Reading a nanobody interface one swap at a time

The target is a DUF86 domain-containing protein from Burkholderiaceae, or possibly one domain of it: MKGKEQRLPDYLGHMVEAIDRIGAYVGPMDKAGFVANMLVVDAVIRNIEVIGEASNKVRKHHRAFADEHPEVPWQGCYEMRSVVAHDYFKVDLDIVWETIKNDLPGMRRDVQALLDRLAREQGAAAPSSQGTGD

The starting binder is a nanobody (VHH): QVQLVESGGGMVQPGGSLRLSCAASGFTFSDHAMSWVRRAPGKGPEWVSSIFKKGDNTLYADSVKGRFTISRDNAKNTLYLQMNSLKPEDTALYYCAKIGGLFSIYRSDWGQGTQVTVSS

The predicted pose of the binder on its target:
Amino acid sequence: MKGKEQRLPDYLGHMVEAIDRIGAYVGPMDKAGFVANMLVVDAVIRNIEVIGEASNKVRKHHRAFADEHPEVPWQGCYEMRSVVAHDYFKVDLDIVWETIKNDLPGMRRDVQALLDRLAREQGAAAPSSQGTGD
Amino acid sequence: QVQLVESGGGMVQPGGSLRLSCAASGFTFSDHAMSWVRRAPGKGPEWVSSIFKKGDNTLYADSVKGRFTISRDNAKNTLYLQMNSLKPEDTALYYCAKIGGLFSIYRSDWGQGTQVTVSS
């Protein structure tokens, strides 16, 4: 009972929180403002790594759940973090910006939906007769 | 609309070489960074290499660094992967991908892939 079930919502929560921090750090910046602000860039990259680590823990420790929900690229999130962090000097900020704009909003929506579903299932974990012919 | 057609795969012995190609259409090829991704039997997708839109910057997974060389010809809308010193663990179906963002590479339109098999 303890450990696995509670760790799954924690990992999903870490992903949502990291995405939300990225959104807050970037704020209303356009791309030019983002690439010129190394503090924001570094903070964003750090949180992309957090997303990757949390995704990997879901894939490793909750494999059945990850396999059931392929809309989130669990292992891919972890593997792609190395592209961003491999060589600080060579980081492609165009790709980081596209990630913020094109990847993260859908991922947040999908992960939050899974969190909400888990919360309903934990609240309804007691036996019930909802399957009876209503 | 986006189409990516991989070719150049085949069977080789360990230590051999192959050159993969990816013909791109349906988008402005020179405006996009591109990647090679592979899927070994029983494994999920693994990023191999990326190249920036002008070809001036390249990135490699540690497992292939020094053996593989990514390149592109923007005039021919073609992406390449020169694979040298091939090992059995390089056996996989190889795909090219258009990069929109870091995580989209695993969710992007993929071609059919080209099979690389390294065995004696």

The site is mostly helical, and the binder reaches it mainly through CDR3. Binder L102 and F103 rest on a largely hydrophobic patch that includes target C77, M80, V84, I95 and L104, with backbone hydrogen bonds tying the loop to target T99 and D103. Binder Y106 lies against target P73 and G76 and hydrogen-bonds to E79. Outside CDR3, binder W47 meets target M80, and binder L59 meets target V83.

Residues are numbered sequentially along each chain, not by an antibody scheme. Every structure and every change in binding described here comes from a model's predictions, not from laboratory measurement. Each variant is made from, and compared with, the best design so far, called the baseline.

Variant 1. Q: What happens when the binder takes two charges, F52R in CDR2 and G101D in CDR3? A: Computed binding goes down sharply, and the starting design remains the baseline. Binder F52 only grazes target K90 and D92, while G101 sits lightly against target I95, E98, T99 and D103. The model cannot place the variant reliably, so its new contacts are unknown. An aspartate might be repelled by target E98 and D103, but the effects of the two swaps cannot be separated.

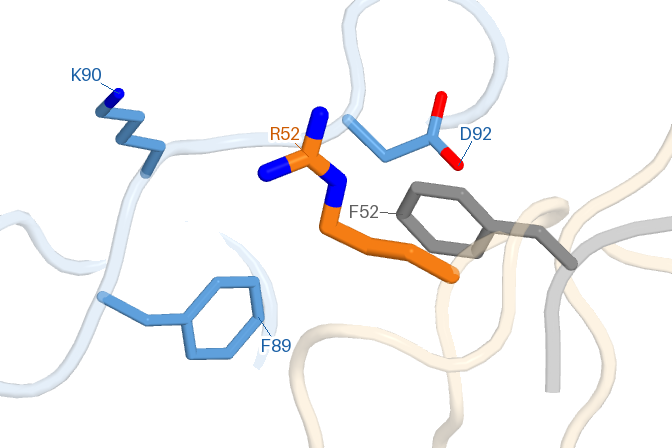
F52R is shown with the old side chain in gray, the new one in orange, and target F89, K90 and D92 in blue. The close-ups each come from a single predicted structure, whose polar contacts are dashed; only those that persist from model to model count as bonds in the text.

Variant 2. Q: What does adding a hydroxyl with F103Y do in CDR3? A: Predicted affinity increases, and this variant becomes the baseline. Like the phenylalanine, the tyrosine nestles against target C77, T99, D103, L104 and M107 and makes a backbone hydrogen bond to D103, though it gives up the contact with M80. A ring with a polar tip may suit this mix of hydrophobic and polar neighbours, but no new hydrogen bond appears to explain the gain.

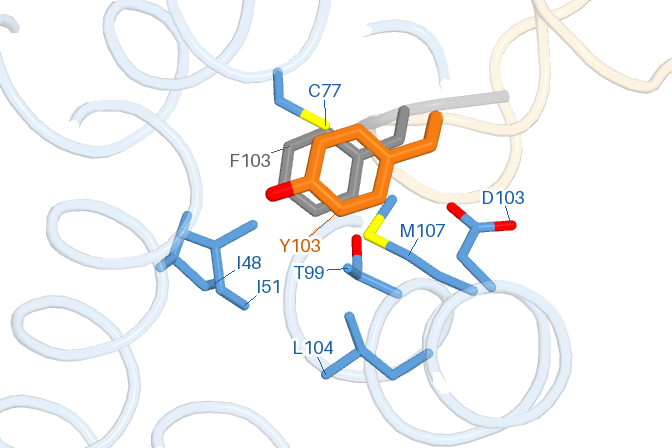
F103Y is shown among target residues including C77, T99, D103, L104 and M107.

Variant 3. Q: How does CDR3 respond to a pair of valines, G100V and L102V? A: The variant is less likely to bind, by the model, and is set aside. Binder G100 only brushes target I95 and E98, whereas V100 presses against target E98 and N102. At binder position 102, valine keeps the backbone hydrogen bonds and still meets target M80, V84 and T99, but loses I48, V83 and I95. That lost hydrophobic reach plausibly outweighs the added contact.

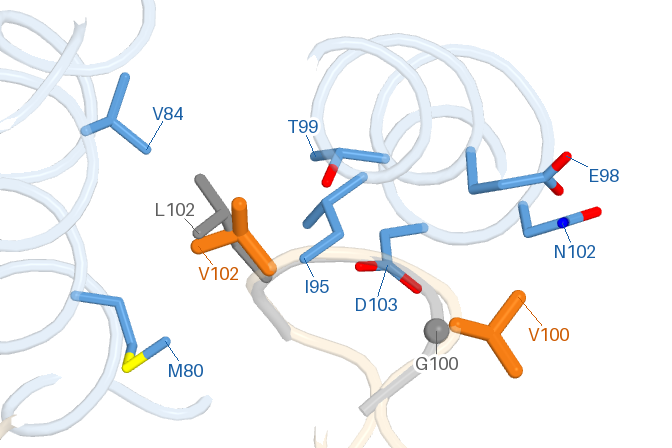
G100V and L102V appear with target M80, V84, I95, E98, T99, N102 and D103.

Variant 4. Q: What follows from putting proline into CDR3 with Y103P? A: The swap is predicted to destabilize the complex severely, so the tyrosine stays. No dependable binding arrangement emerges for the variant. Proline has no aromatic ring to lay against target C77, L104 and M107. It also restricts the backbone and lacks an amide hydrogen, which could disrupt the hydrogen bond to target D103.

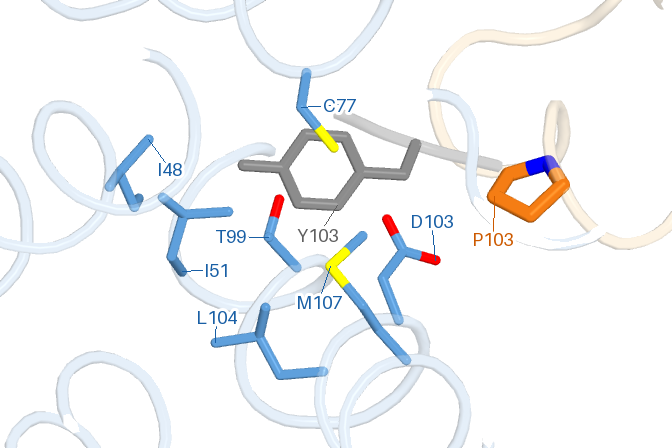
Y103P is laid onto the earlier design's pose, beside target C77, T99, D103, L104 and M107.

Variant 5. Q: What does L102V do on its own? A: Predicted affinity decreases steeply, and the leucine is retained. In the baseline it spans target I48, M80, V83, V84, I95 and T99, while with valine the model finds no convincing fit. The shorter, beta-branched side chain probably cannot cover that surface. Since variant 3 suffers less on the same baseline, G100V appears to cushion the loss there.

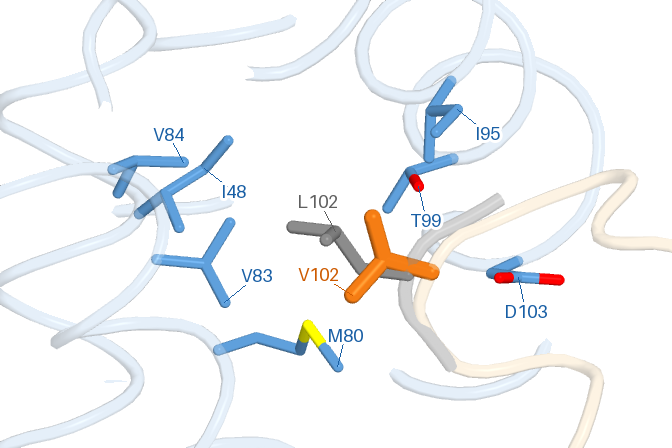
L102V is shown with target I48, M80, V83, V84, I95, T99 and D103.

Variant 6. Q: How does a positive charge fare in CDR3, with G101K? A: By the model, this variant is far less likely to bind, and the baseline stands. The glycine lies close to target I95, E98, T99 and D103, but the lysine variant cannot be positioned with any certainty. Lysine might seem a good partner for those acidic residues. Yet variants with either charge here fare badly, which suggests that the loop needs glycine's small size or backbone freedom.

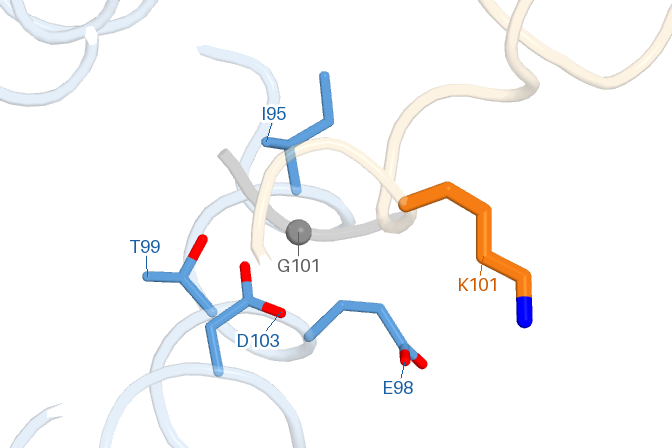
G101K is laid onto the earlier design's pose, near target I95, E98, T99 and D103.

Variant 7. Q: What about the neighbouring glycine, with G100N? A: Computed binding is essentially unchanged, and the swap is not carried forward. Asparagine keeps the glycine's faint contact with target I95 and E98 and adds an equally faint one with D94. This position seems to have room for a side chain, though asparagine finds little to hold.

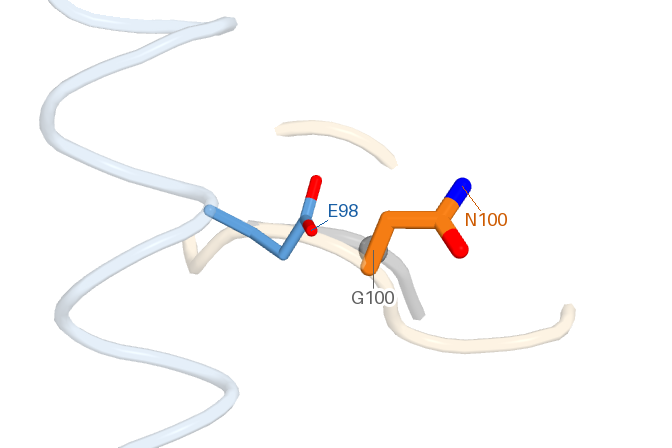
G100N is shown beside target E98.

Variant 8. Q: What comes of combining G100K and Y106F in CDR3? A: Computed binding goes up, and both swaps enter the baseline. Binder K100 skims target I95 and E98 just as the glycine does. Binder F106 covers target P73, G76 and M80 just as the tyrosine does, and the tyrosine's starting hydrogen bond to E79 is already absent before this swap. Lysine may complement the charge of target E98, or phenylalanine may better suit a nonpolar patch, but the contacts do not settle it and neither swap can be credited alone.

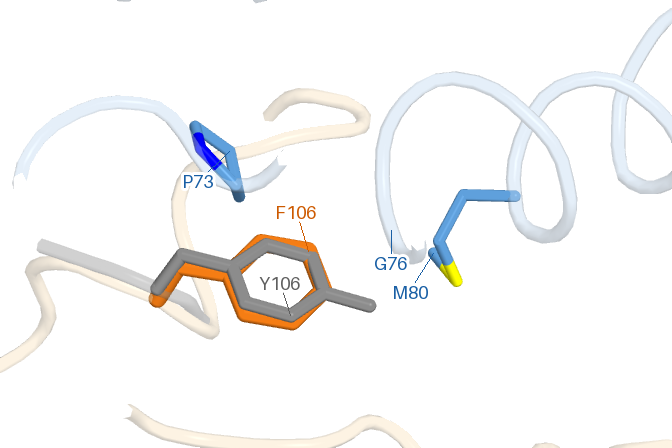
Y106F is shown against target P73, G76 and M80.

Variant 9. Q: What if that ring becomes an aliphatic side chain, with F106L? A: A large decrease in predicted affinity follows, so F106 stays. Leucine only just reaches target P73 and no longer lies against G76 or M80. A hydrogen bond from binder R107 to the backbone of target N102 also disappears. Hydrophobicity alone seems insufficient here, perhaps because a broad, flat ring fits better over the surface that a glycine leaves open on a helix.

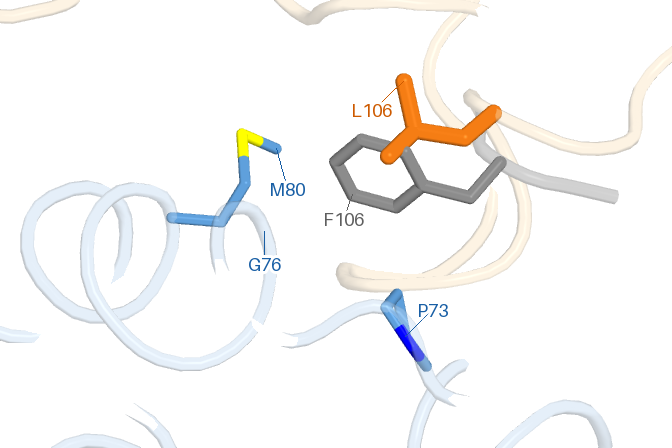
F106L appears with target P73, G76 and M80.

Variant 10. Q: How do F106R and R107E act together in CDR3? A: They are predicted to destabilize the complex greatly, and neither is kept. Binder R106 makes no lasting contact in place of the ring's hold on target P73, G76 and M80. Nor does E107, which forfeits the arginine's salt bridge to target D103 and its hydrogen bond to the N102 backbone. Binder Y103 gains contact with target G76, but binder I105 leaves target M80. Lost packing and reversed charge could both contribute.

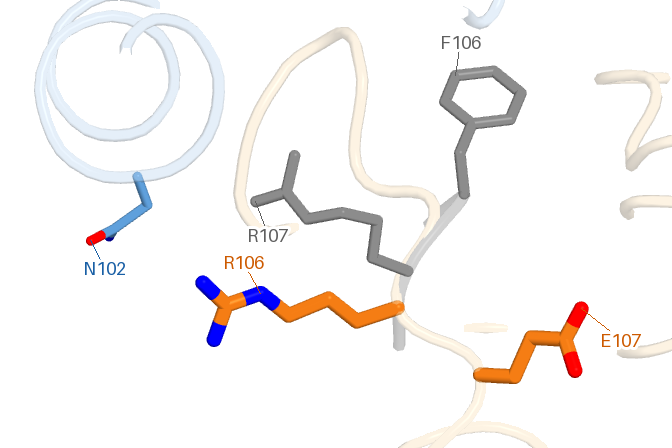
F106R and R107E are shown with target N102, the old binder laid onto the new pose.

Variant 11. Q: What is the effect of pairing K100V with F106Q? A: Computed binding falls a long way, leaving the baseline as it is. Binder V100 sits more firmly against target E98 than the lysine does, and binder S104 gains a hydrogen bond to target D103. Glutamine at binder 106, however, has no consistent contact with the target. Given variant 9, losing the ring over target P73, G76 and M80 is the likelier cause.

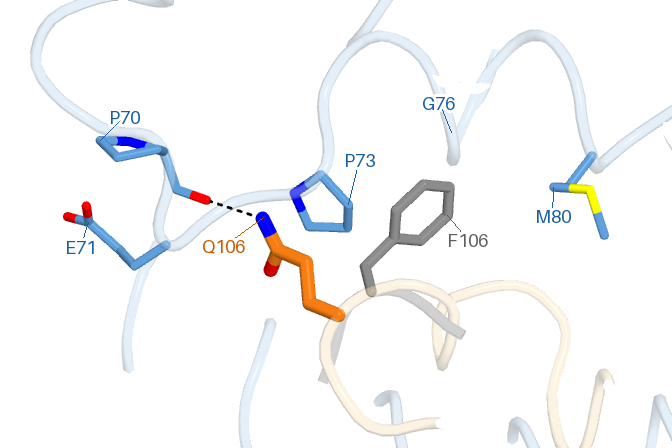
F106Q is shown with target P70, E71, P73, G76 and M80.

Variant 12. Q: What happens when Y103R places arginine in CDR3? A: The model makes this variant much less likely to bind, and the tyrosine is kept. There is no trustworthy structure from which to read the arginine's contacts. It could in principle pair with target D103, but the tyrosine it replaces also lies against target C77, L104 and M107. A flexible, charged side chain is probably a poor substitute among those nonpolar residues.

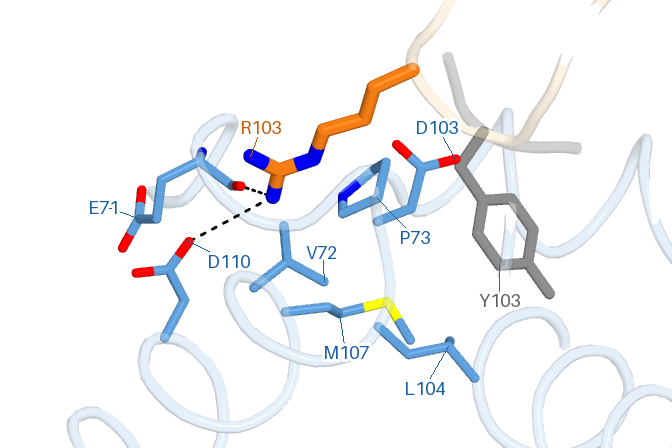
Y103R appears with target residues including E71, P73, D103, L104, M107 and D110.

Variant 13. Q: Over in CDR2, what does N57D do? A: Predicted affinity holds about level, and the baseline keeps its asparagine. A glancing contact with target D87 gives way to one with target H86. Elsewhere, binder D62 no longer sits close to the like charge of target E79, with no evident net benefit. Binder position 57 appears too peripheral for this small change to matter.

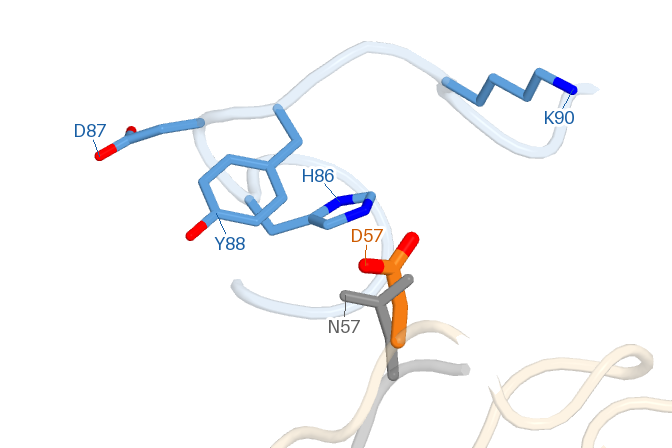
N57D is shown near target H86, D87, Y88 and K90.

Variant 14. Q: How does the binder fare with R107H in CDR3? A: The swap is predicted to stabilize the complex, and it joins the baseline. Arginine forms a salt bridge with target D103 and a hydrogen bond to the backbone of target N102, whereas histidine merely brushes target E71. These contacts do not explain the gain. A smaller, mostly neutral side chain might let the loop settle more comfortably, but that is conjecture.

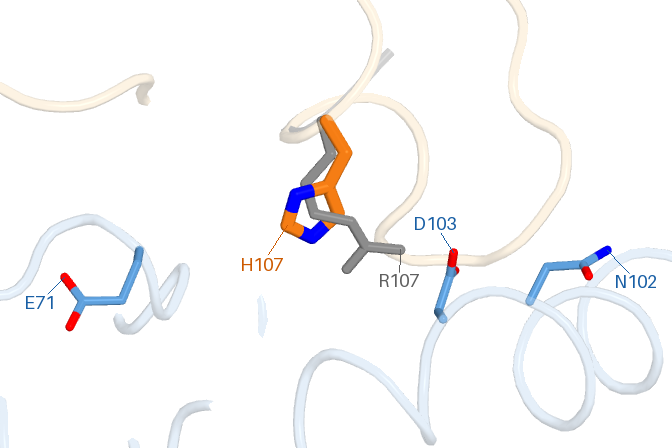
R107H is shown with target E71, N102 and D103.

Variant 15. Q: With H107 in place, what does F106R do by itself? A: Computed binding goes down heavily, and the swap is dropped. The arginine finds no stable partner, leaving the ring's contacts with target P73, G76 and M80 unreplaced. Binder I105 also loses target M80, and binder W47 loses its backbone hydrogen bond to target Q75. The ring therefore seems to help seat other parts of the nanobody as well.

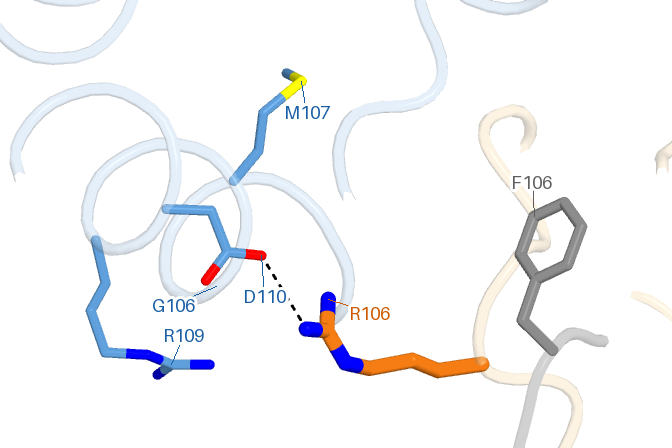
F106R is shown with target G106, M107, R109 and D110, the old binder laid onto the new pose.

The best design overall is variant 14, which carries G100K, F103Y, Y106F and R107H. By the model it is far more likely to bind than the starting nanobody, and its interface is predicted with confidence.

Its sequence is: QVQLVESGGGMVQPGGSLRLSCAASGFTFSDHAMSWVRRAPGKGPEWVSSIFKKGDNTLYADSVKGRFTISRDNAKNTLYLQMNSLKPEDTALYYCAKIKGLYSIFHSDWGQGTQVTVSS

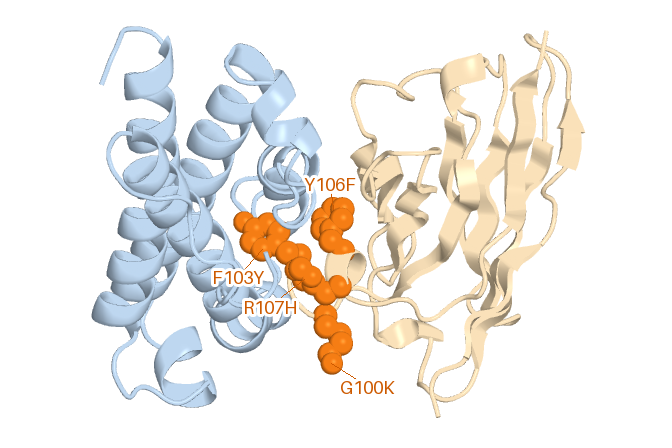
The whole final complex is shown with the target in pale blue, the binder in pale orange, and the side chains that differ from the start as orange spheres.

Against this target, the predictions favor a CDR3 anchored at binder positions 102, 103 and 106. Leucine at 102 reaches across target M80, V83, V84 and I95. An aromatic ring at 103, with tyrosine preferred over phenylalanine, lies against target C77, L104 and M107, and another ring at 106 covers target P73, G76 and M80. Backbone hydrogen bonds from binder residues 102 to 104 fasten the loop to target T99 and D103, with supporting contacts from binder W47, L59 and I105.

The predictions also favor keeping glycine at binder 101 and using histidine rather than arginine at 107, while position 100 accepts larger side chains such as asparagine or lysine. They argue against shortening L102 to valine, putting proline or arginine at 103, or trading the ring at 106 for an aliphatic, polar or charged side chain. Although the site carries several acidic residues, modelled binding appears to depend more on well-fitted hydrophobic and aromatic side chains than on matching those charges.